The target is a bacterial FAS1-like dehydratase domain-containing protein.

Target sequence: MFPLPDSYASFKIKRLLNFRSRRISVQSLQTQFPNFIGAEAEPPRVARYAVNEAMIRNWVEAHDDRNSIYVDAEAARSTGRRDVVCPPAMISTWVMAGYRRYRQVQQLRADGASEDFAYSRLLGLLDEAGYTSVVATNVEQEYFAELSPGDHVTAYFTIEAISPFKQTALGHGCFITLFKKYVDQDGKTLVEERFRLLRFKPDAQTDTKPEAQEVIA

Starting minibinder sequence: MTVEIYSDGGGDLDGLLLAEALIQSSAKDYIRDNPNIRYRLRADAVRTEDGEFVIIATFDPVD

Backbone model:
Amino acid sequence: MFPLPDSYASFKIKRLLNFRSRRISVQSLQTQFPNFIGAEAEPPRVARYAVNEAMIRNWVEAHDDRNSIYVDAEAARSTGRRDVVCPPAMISTWVMAGYRRYRQVQQLRADGASEDFAYSRLLGLLDEAGYTSVVATNVEQEYFAELSPGDHVTAYFTIEAISPFKQTALGHGCFITLFKKYVDQDGKTLVEERFRLLRFKPDAQTDTKPEAQEVIA
Amino acid sequence: MTVEIYSDGGGDLDGLLLAEALIQSSAKDYIRDNPNIRYRLRADAVRTEDGEFVIIATFDPVD
């Protein structure tokens, strides 16, 4: 028999038992949604490095972004800034986990497991109930402040909303809103991002088309 | 400022991100010339009456 289910080699079998042996009704699943709304979707990500000119210059070169305020301190000062500023599009780059973390996650998945975060648990419940298809419907970012070399970014992740189940043009499903908040070393808000997606069961004749009909404010 | 991008797949994440990048690039002179500006980028996948999908991206200064 496989090892104990809690910690090692038998987790693949435990995972199969946890998923294949349960059928979850829509009503049962919806009663669990309040446990997820407002929850920390995954742990905060603290940037491995402070904002720095070398990474900015590499990014600017790779994207051929010629805005002088990113690379020319005199140009930045002529606009009323104290120093060069980080391109806004780099906001998520600072909190990337890196190759070692990527390898750790890949090994976890190869062993048939997943990280035990609120978002991972929510997705697991949806998968178990057959809501395995996903499309992105909206993204919104609000930019509050700029970054300069020496600043340090932390990102926080929240499950902000989960809609009731409903029939959509792509299939039966629900919408999930994920909220990401980026702050600097002083806790100042830099960027707030809302990403909305639909998790659904496709209709028999519908394969992979995204659903935009349910863009609800 | 608004940009429309045709998307045959609809609300594909890559299409949404592309639309945001395009509208942010279109606004770069405004961002350069207005330090400490607060602004919102938004991209929505919208189904047309013809059954196609359009991604509508917007840039809005916020005070």
């Amino acid at each position: 028999m496989f090892p104990l289910p809690d910690s090692y080699a038998s987790f693949k079998i435990k995972r199969l038992l946890n998923f294949r042996s349960r059928r979850i009704s829509v009503q049962s699943l919806q009663t669990q949604f309040p446990n997820f709304i407002g929850a920390e979707a995954e742990p905060p990500r603290v940037a491995r490095y402070a904002v720095n000119e070398a990474m900015i210059r590499n990014w600017v070169e790779a994207h051929d972004d010629r805005n002088s305020i990113y690379v020319d301190a005199e140009a930045a000062r002529s606009t009323g800034r104290r120093d060069v500023v980080c391109p806004p599009a780099m906001i998520s780059t600072w909190v990337m986990a890196g190759y070692r973390r990527y390898r750790q996650v890949q090994q976890l998945r190869a062993d048939g497991a997943s990280e035990d975060f609120a978002y991972s648990r929510l997705l697991g419940l949806l998968d178990e109930a057959g809501y395995t298809s996903v499309v992105a419907t909206n993204v919104e970012q609000e930019y509050f402040a700029e970054l300069s070399p020496g600043d340090h970014v932390t990102a926080y992740f929240t499950i902000e909303a989960i809609s009731p189940f409903k029939q959509t043009a792509l299939g039966h499903g629900c919408f999930i809103t994920l909220f990401k908040k980026y702050v600097d070393q002083d806790g100042k808000t830099l960027v707030e991002e809302r990403f909305r997606l639909l998790r659904f069961k496709p209709d028999a004749q519908t394969d992979t088309k995204p659903e935009a009909q349910e863009v609800i404010a | 400022m608004t940009v429309e991008i045709y998307s045959d797949g609809g609300g594909d994440l890559d299409g949404l991100l592309l639309a945001e990048a395009l509208i942010q690039s279109s606004a770069k002179d405004y961002i350069r010339d207005n330090p400490n500006i607060r602004y919102r980028l938004r991209a929505d996948a919208v189904r047309t009456e013809d059954g196609e999908f359009v991604i509508i991206a917007t840039f809005d200064p916020v005070d």

All structures here are computed, and so is every verdict on whether a mutation strengthens, weakens or maintains binding; none is measured.

## Mutant 1: Arg40

Problem: What happens when arginine 40, in the binder's second strand, is changed to histidine?

Solution: Binding is predicted to be severely impaired, so the starting design remains the baseline. Arg40 packs against the target's Glu140 and forms salt bridges with Glu140 and Glu142. Histidine is shorter and mostly uncharged, but the mutant yields no reliable complex, which leaves the cause uncertain.

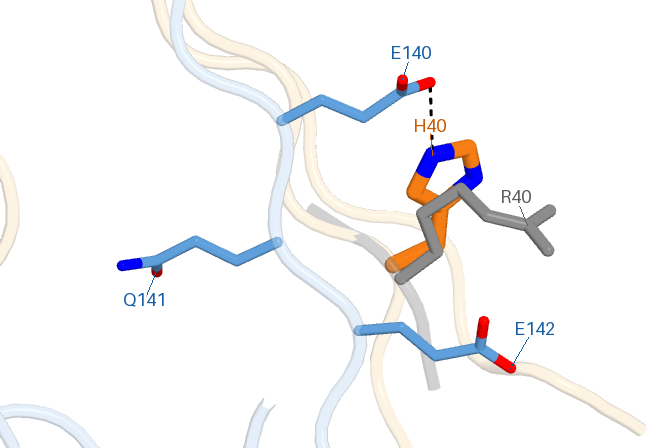
Arginine 40 to histidine, with the old side chain gray, the new one orange, and target residues Glu140, Gln141 and Glu142 blue. Each close-up shows one of several predicted models, with close polar atoms joined by dashes; a bond that most other predictions lack is treated as absent in the text.

## Mutant 2: Gly11 and Gln24

Problem: How does the binder respond to glycine 11 to alanine, in a loop, with glutamine 24 to glutamate, in the helix?

Solution: Expected affinity hardly moves, and neither mutation is kept. Ala11 preserves the backbone hydrogen bond to the target's Ala136. Glu24 still rests on target Pro88 and adds a hydrogen bond to Tyr70, but sits near the negative Asp65. Attraction and repulsion may cancel.

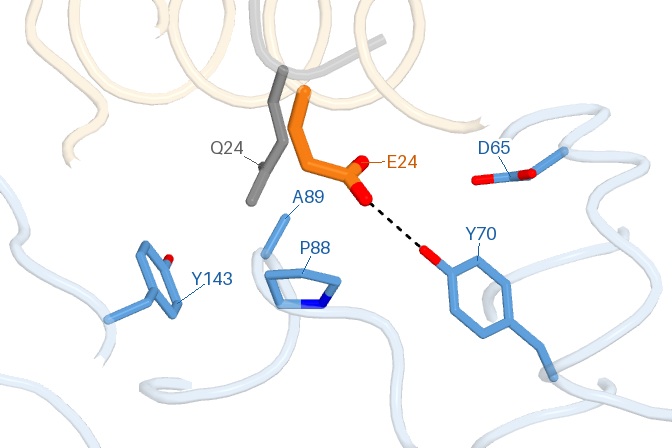
Glutamine 24 to glutamate, with target Asp65, Tyr70 and Pro88.

## Mutant 3: Leu13

Problem: What does leucine 13 to tyrosine do in the helix?

Solution: The modelled interaction gets much stronger, and this mutant becomes the baseline. Leu13 packs only against the target's Phe195. Tyr13 keeps that contact, packs against Glu193, and hydrogen-bonds to Lys180 and Glu193. A ring tipped with a hydroxyl seems well suited to a site where an aromatic residue adjoins charged ones, even though binder Asp44 loses its hydrogen bond to target Asn138.

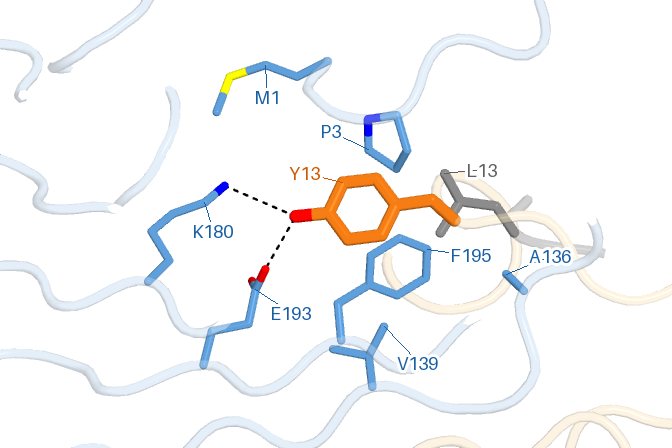
Leucine 13 to tyrosine, with target Lys180, Glu193 and Phe195.

## Mutant 4: Gly10 and Glu20

Problem: What follows from glycine 10 to leucine, in the loop, plus glutamate 20 to leucine, in the helix?

Solution: The pair is expected to enhance affinity, and both are carried forward. Neither glycine nor leucine at position 10 touches the target consistently. Leu20 packs against target Val139 and Gln141 as glutamate did, plausibly at a lower cost because no charge has to shed water. Binder Gln24 also gains hydrogen bonds to target Asp65 and Tyr70 and contact with Pro87. Neither mutation can be credited alone.

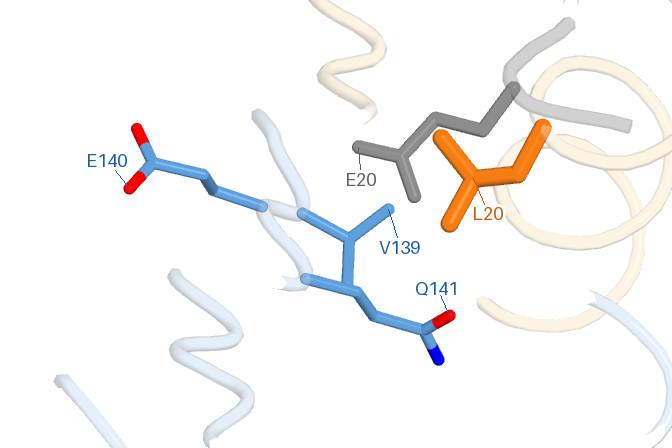
Glutamate 20 to leucine, with target Val139, Glu140 and Gln141.

## Mutant 5: Leu16 and Lys28

Problem: How does the helix fare with leucine 16 to valine and lysine 28 to tryptophan?

Solution: Predicted affinity falls, so the baseline stands. Leu16 spans the target's Ala136, Asn138 and Val139, whereas the shorter valine reaches only Val139. Trp28 retains lysine's contacts with target Asn67 and adds packing on Arg66. Binder Phe53 gains target Leu170, but Tyr13 stops packing on Glu193 and Gln24 loses its bond to Tyr70. Looser packing beneath the helix may be responsible.

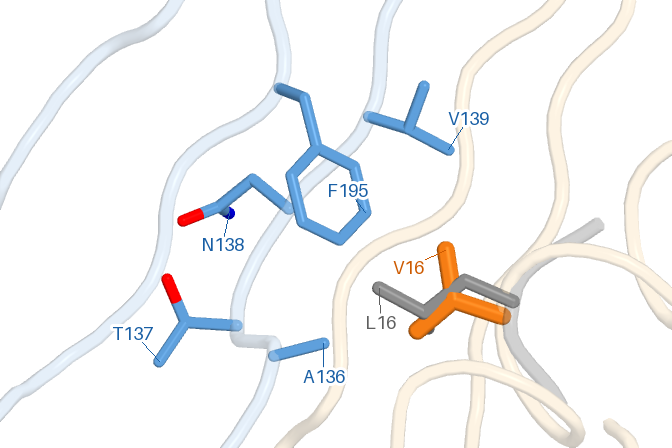
Leucine 16 to valine, with target Ala136, Asn138 and Val139.

## Mutant 6: Ala21 and Ala43

Problem: What comes of alanine 21 to valine, in the helix, and alanine 43 to phenylalanine, in the second strand?

Solution: These mutations are predicted to impair binding and are dropped. Position 21 trades the target's Trp59 for Asp65, while Phe43 keeps the backbone bond to Val139 and adds packing there. The binder shifts, perhaps to accommodate the bulk. Its Leu10 now meets target residues 136 to 138, but Gly11 loses its bond to Ala136, and Tyr13 its bonds to Lys180 and Glu193.

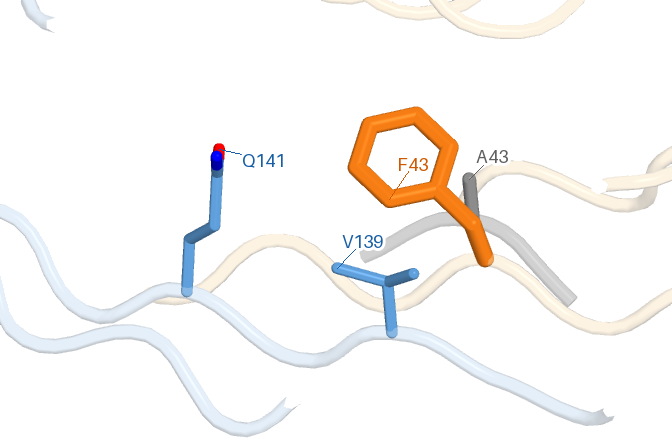
Alanine 43 to phenylalanine, with target Val139 and Gln141.

## Mutant 7: Leu41 and Ala43

Problem: What if the second strand receives leucine 41 to proline and alanine 43 to glutamine?

Solution: A large loss of affinity is expected, and the baseline is unchanged. Leu41 and Ala43 pair backbone to backbone with the target's Gln141 and Val139, and Leu41 also packs on Tyr143. No dependable binding arrangement emerges for the mutant. Proline lacks an amide hydrogen and fits strands poorly, so it probably disrupts the pairing, though glutamine may contribute.

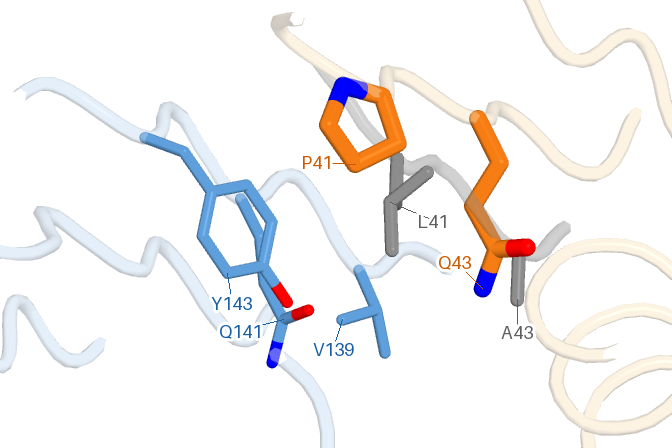
Leucine 41 to proline and alanine 43 to glutamine, with target Val139, Gln141 and Tyr143.

## Mutant 8: Gly11 and Leu41

Problem: What is the effect of glycine 11 to aspartate together with leucine 41 to phenylalanine?

Solution: The modelled interaction weakens, and both are set aside. Asp11 still bonds through its backbone to the target's Ala136, and Phe41 keeps leucine's contacts with Gln141 and Tyr143. The visible losses lie elsewhere: although binder Arg42 gains packing on target Asn138, Gln24 loses Asp65, Tyr70 and Pro87. The larger ring might nudge the helix, or the new charge might be unwelcome.

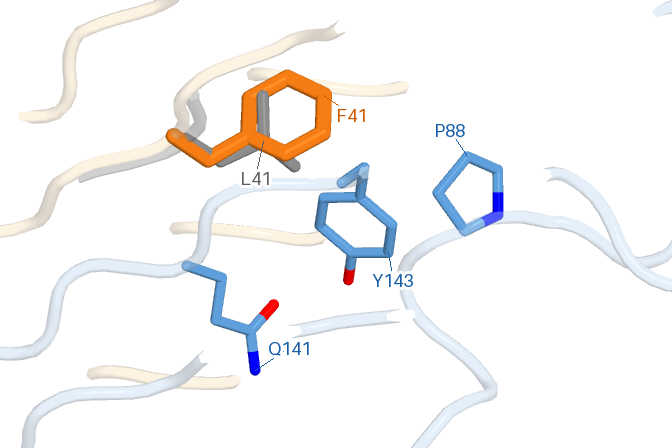
Leucine 41 to phenylalanine, with target Pro88, Gln141 and Tyr143.

## Mutant 9: Arg42 and Ala43

Problem: How do arginine 42 to tyrosine and alanine 43 to asparagine affect the second strand?

Solution: Computed affinity drops sharply, so neither is retained. Tyr42 packs on the target's Glu140 but cannot reproduce arginine's salt bridge. Asn43 keeps the strand pairing and adds a hydrogen bond to the backbone of Val139. Meanwhile binder Ala21 loses target Trp59, and Gln24 loses its bonds to Asp65 and Tyr70. Both the missing charge and crowding at position 43 could matter.

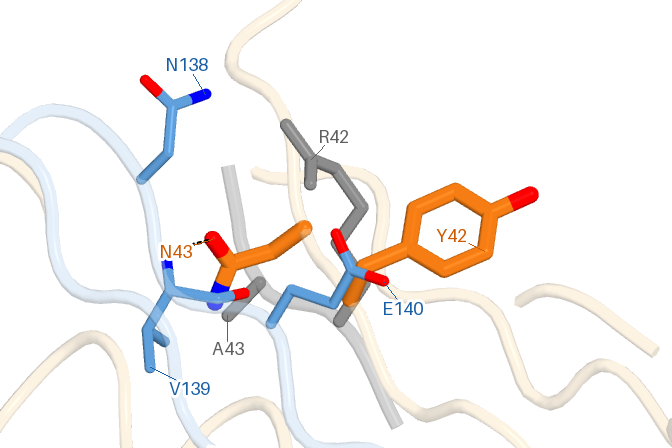
Arginine 42 to tyrosine and alanine 43 to asparagine, with target Asn138, Val139 and Glu140.

## Mutant 10: Gly11 and Arg47

Problem: What results from glycine 11 to proline, in the loop, with arginine 47 to leucine, in the second strand?

Solution: Binding is predicted to improve, making this the new baseline. Pro11 keeps the backbone bond to the target's Ala136 and adds packing on Val135; its ring may also steady the loop. Arg47 only grazes target Glu211, and Leu47 only grazes Ala169 and Leu170. Binder Phe53 now packs on Val135 and Leu170. The gain plausibly reflects this nonpolar cluster, to which either mutation may contribute.

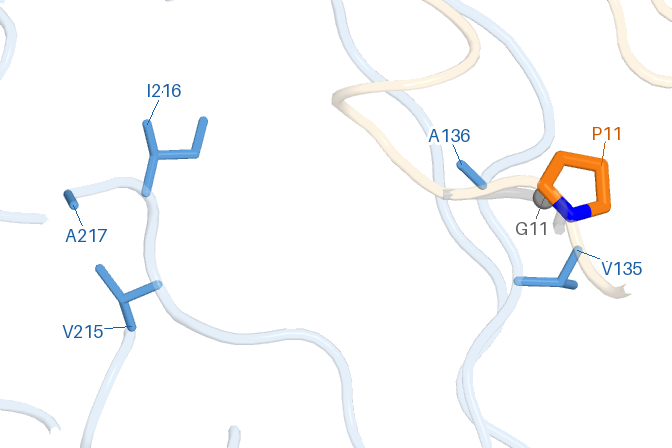
Glycine 11 to proline, with target Val135 and Ala136.

## Mutant 11: Pro11 and Asn34

Problem: What about the loop mutations proline 11 to lysine and asparagine 34 to glutamate?

Solution: They are expected to reduce affinity, and the baseline holds. Lys11 retains the backbone bond to the target's Ala136 but gives up proline's packing on Val135, a likely cost. Glu34, like asparagine, merely brushes target Arg81, forming no salt bridge. In the helix, Ala21 loses target Trp59, and Gln24 loses Asp65 and Pro87.

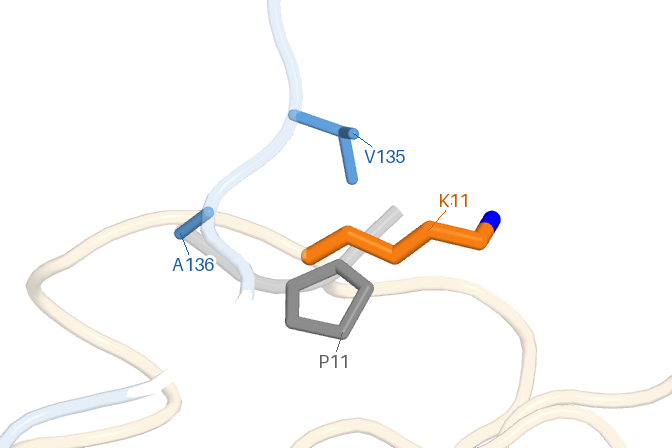
Proline 11 to lysine, with target Val135 and Ala136.

## Mutant 12: Pro11 and Tyr13

Problem: Where do proline 11 to glutamate and tyrosine 13 to phenylalanine leave the binder?

Solution: The modelled interaction becomes far weaker, and the mutant is discarded. Glu11 has no lasting contact with the target. Phe13, lacking the hydroxyl, leaves target Lys180, Glu193 and Phe195 for Val134, Val135 and Ala136. Binder Gln24, Arg40 and Phe53 also lose packing. The hydroxyl appears to hold the ring in its site, although the simultaneous loss of proline prevents a clean test.

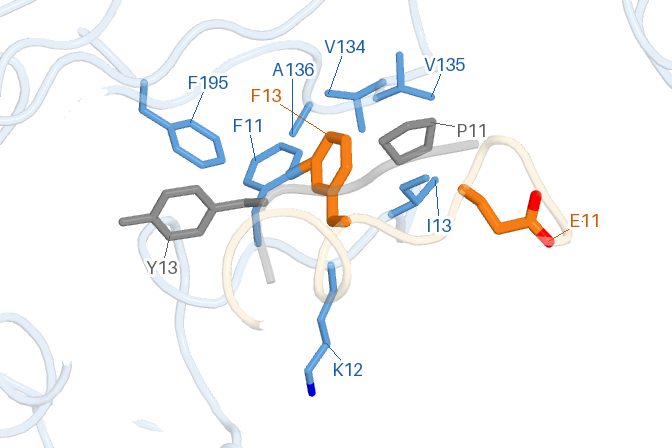
Proline 11 to glutamate and tyrosine 13 to phenylalanine, with target Val134, Val135, Ala136 and Phe195.

## Mutant 13: Arg40 and Ala45

Problem: What do arginine 40 to leucine and alanine 45 to serine do in the second strand?

Solution: Predicted binding is essentially preserved, and the baseline stays. Leu40 packs on the target's Glu140 and Glu142 but forfeits the salt bridge to Glu142. Ser45 keeps alanine's contacts with Thr137 and adds a hydrogen bond to the Ala136 backbone, which may compensate. Position 40 thus seems able to do without a charge here, so lost charge alone may not explain the histidine result.

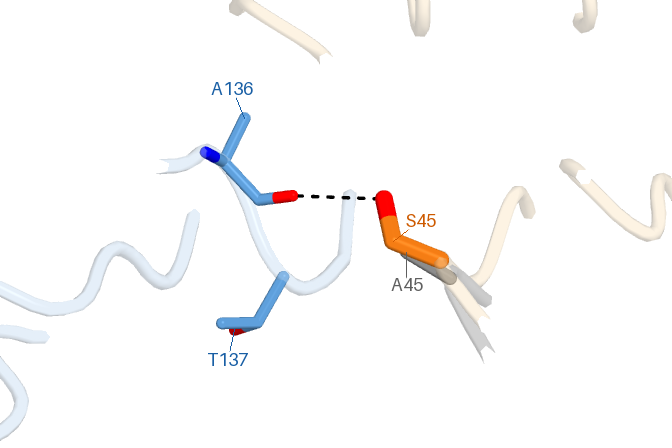
Alanine 45 to serine, with target Ala136 and Thr137.

## Mutant 14: Tyr39

Problem: How does tyrosine 39 to phenylalanine, in the second strand, compare with the baseline?

Solution: Affinity is expected to stay about level, and the mutation is not adopted. Both rings pack on the target's Pro88 and Tyr143, and the backbone pairing with Tyr143 persists. The hydroxyl appears dispensable at this position.

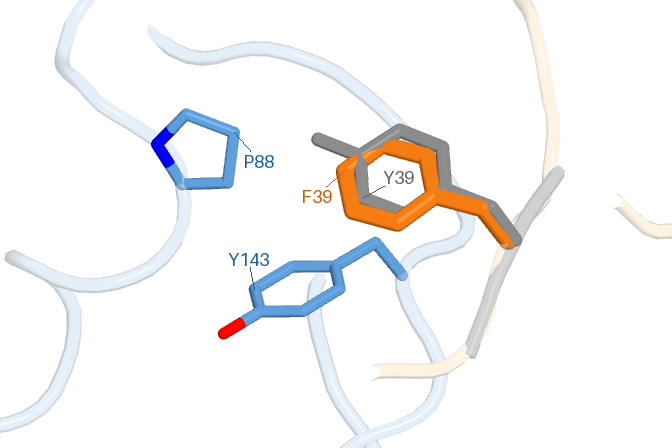
Tyrosine 39 to phenylalanine, with target Pro88 and Tyr143.

## Mutant 15: Asp12 and Leu20

Problem: What is the outcome of aspartate 12 to serine, in the loop, with leucine 20 to tyrosine, in the helix?

Solution: The combination is predicted to impair binding and is not kept. Position 12 scarcely meets the target's Ala136 in either form. Tyr20 retains packing on Val139 and Gln141 and adds hydrogen bonds to the backbone of Glu140 and Gln141. These contacts do not account for the decline.

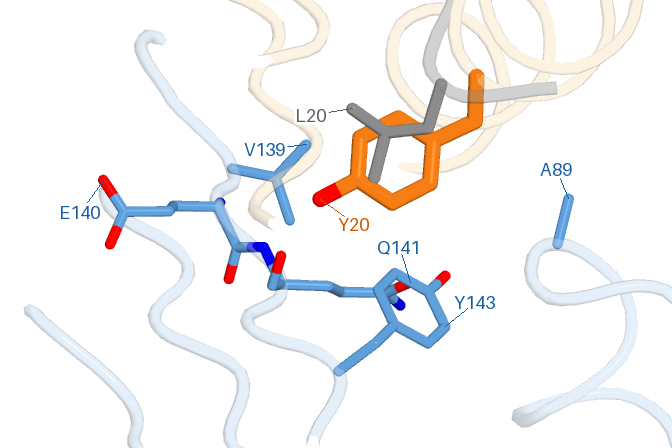
Leucine 20 to tyrosine, with target Val139, Glu140 and Gln141.

## What the predictions favor

The best design is mutant 10, predicted to bind far more strongly than the start. It carries Leu10, Pro11, Tyr13, Leu20 and Leu47.

Final sequence: MTVEIYSDGLPDYDGLLLALALIQSSAKDYIRDNPNIRYRLRADAVLTEDGEFVIIATFDPVD

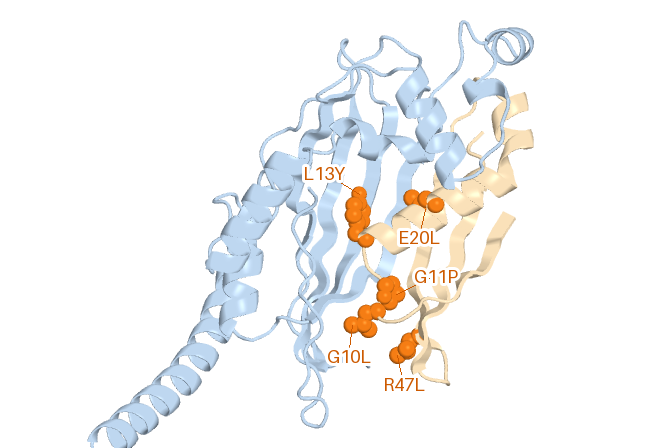
The final complex, with the target pale blue, the binder pale orange and the mutated side chains as orange spheres.

The predictions favor an unbroken binder strand, with residues 39, 41, 43 and 45 pairing with the target's Tyr143, Gln141, Val139 and Thr137. Position 39 accepts either tyrosine or phenylalanine, 41 suits leucine, and 43 appears best left small. Arginines 38, 40 and 42 lie by the acidic target residues Glu140 and Glu142, though leucine at 40 is tolerated alongside Ser45.

The clearest single preference is binder Tyr13, combining packing on the target's Phe195 with hydrogen bonds to Lys180 and Glu193. The favored helix also places leucines 16 and 20 against target Val139, a small Ala21 against Trp59, and polar Gln24 by Asp65 and Pro88. Binder Pro11 and Phe53 cover target Val135.

Histidine at 40 is disfavored. From paired mutations, and so less certainly, the predictions also argue against proline at 41, larger residues at 43, charge at 11, a shorter side chain at 16 and removal of the Tyr13 hydroxyl.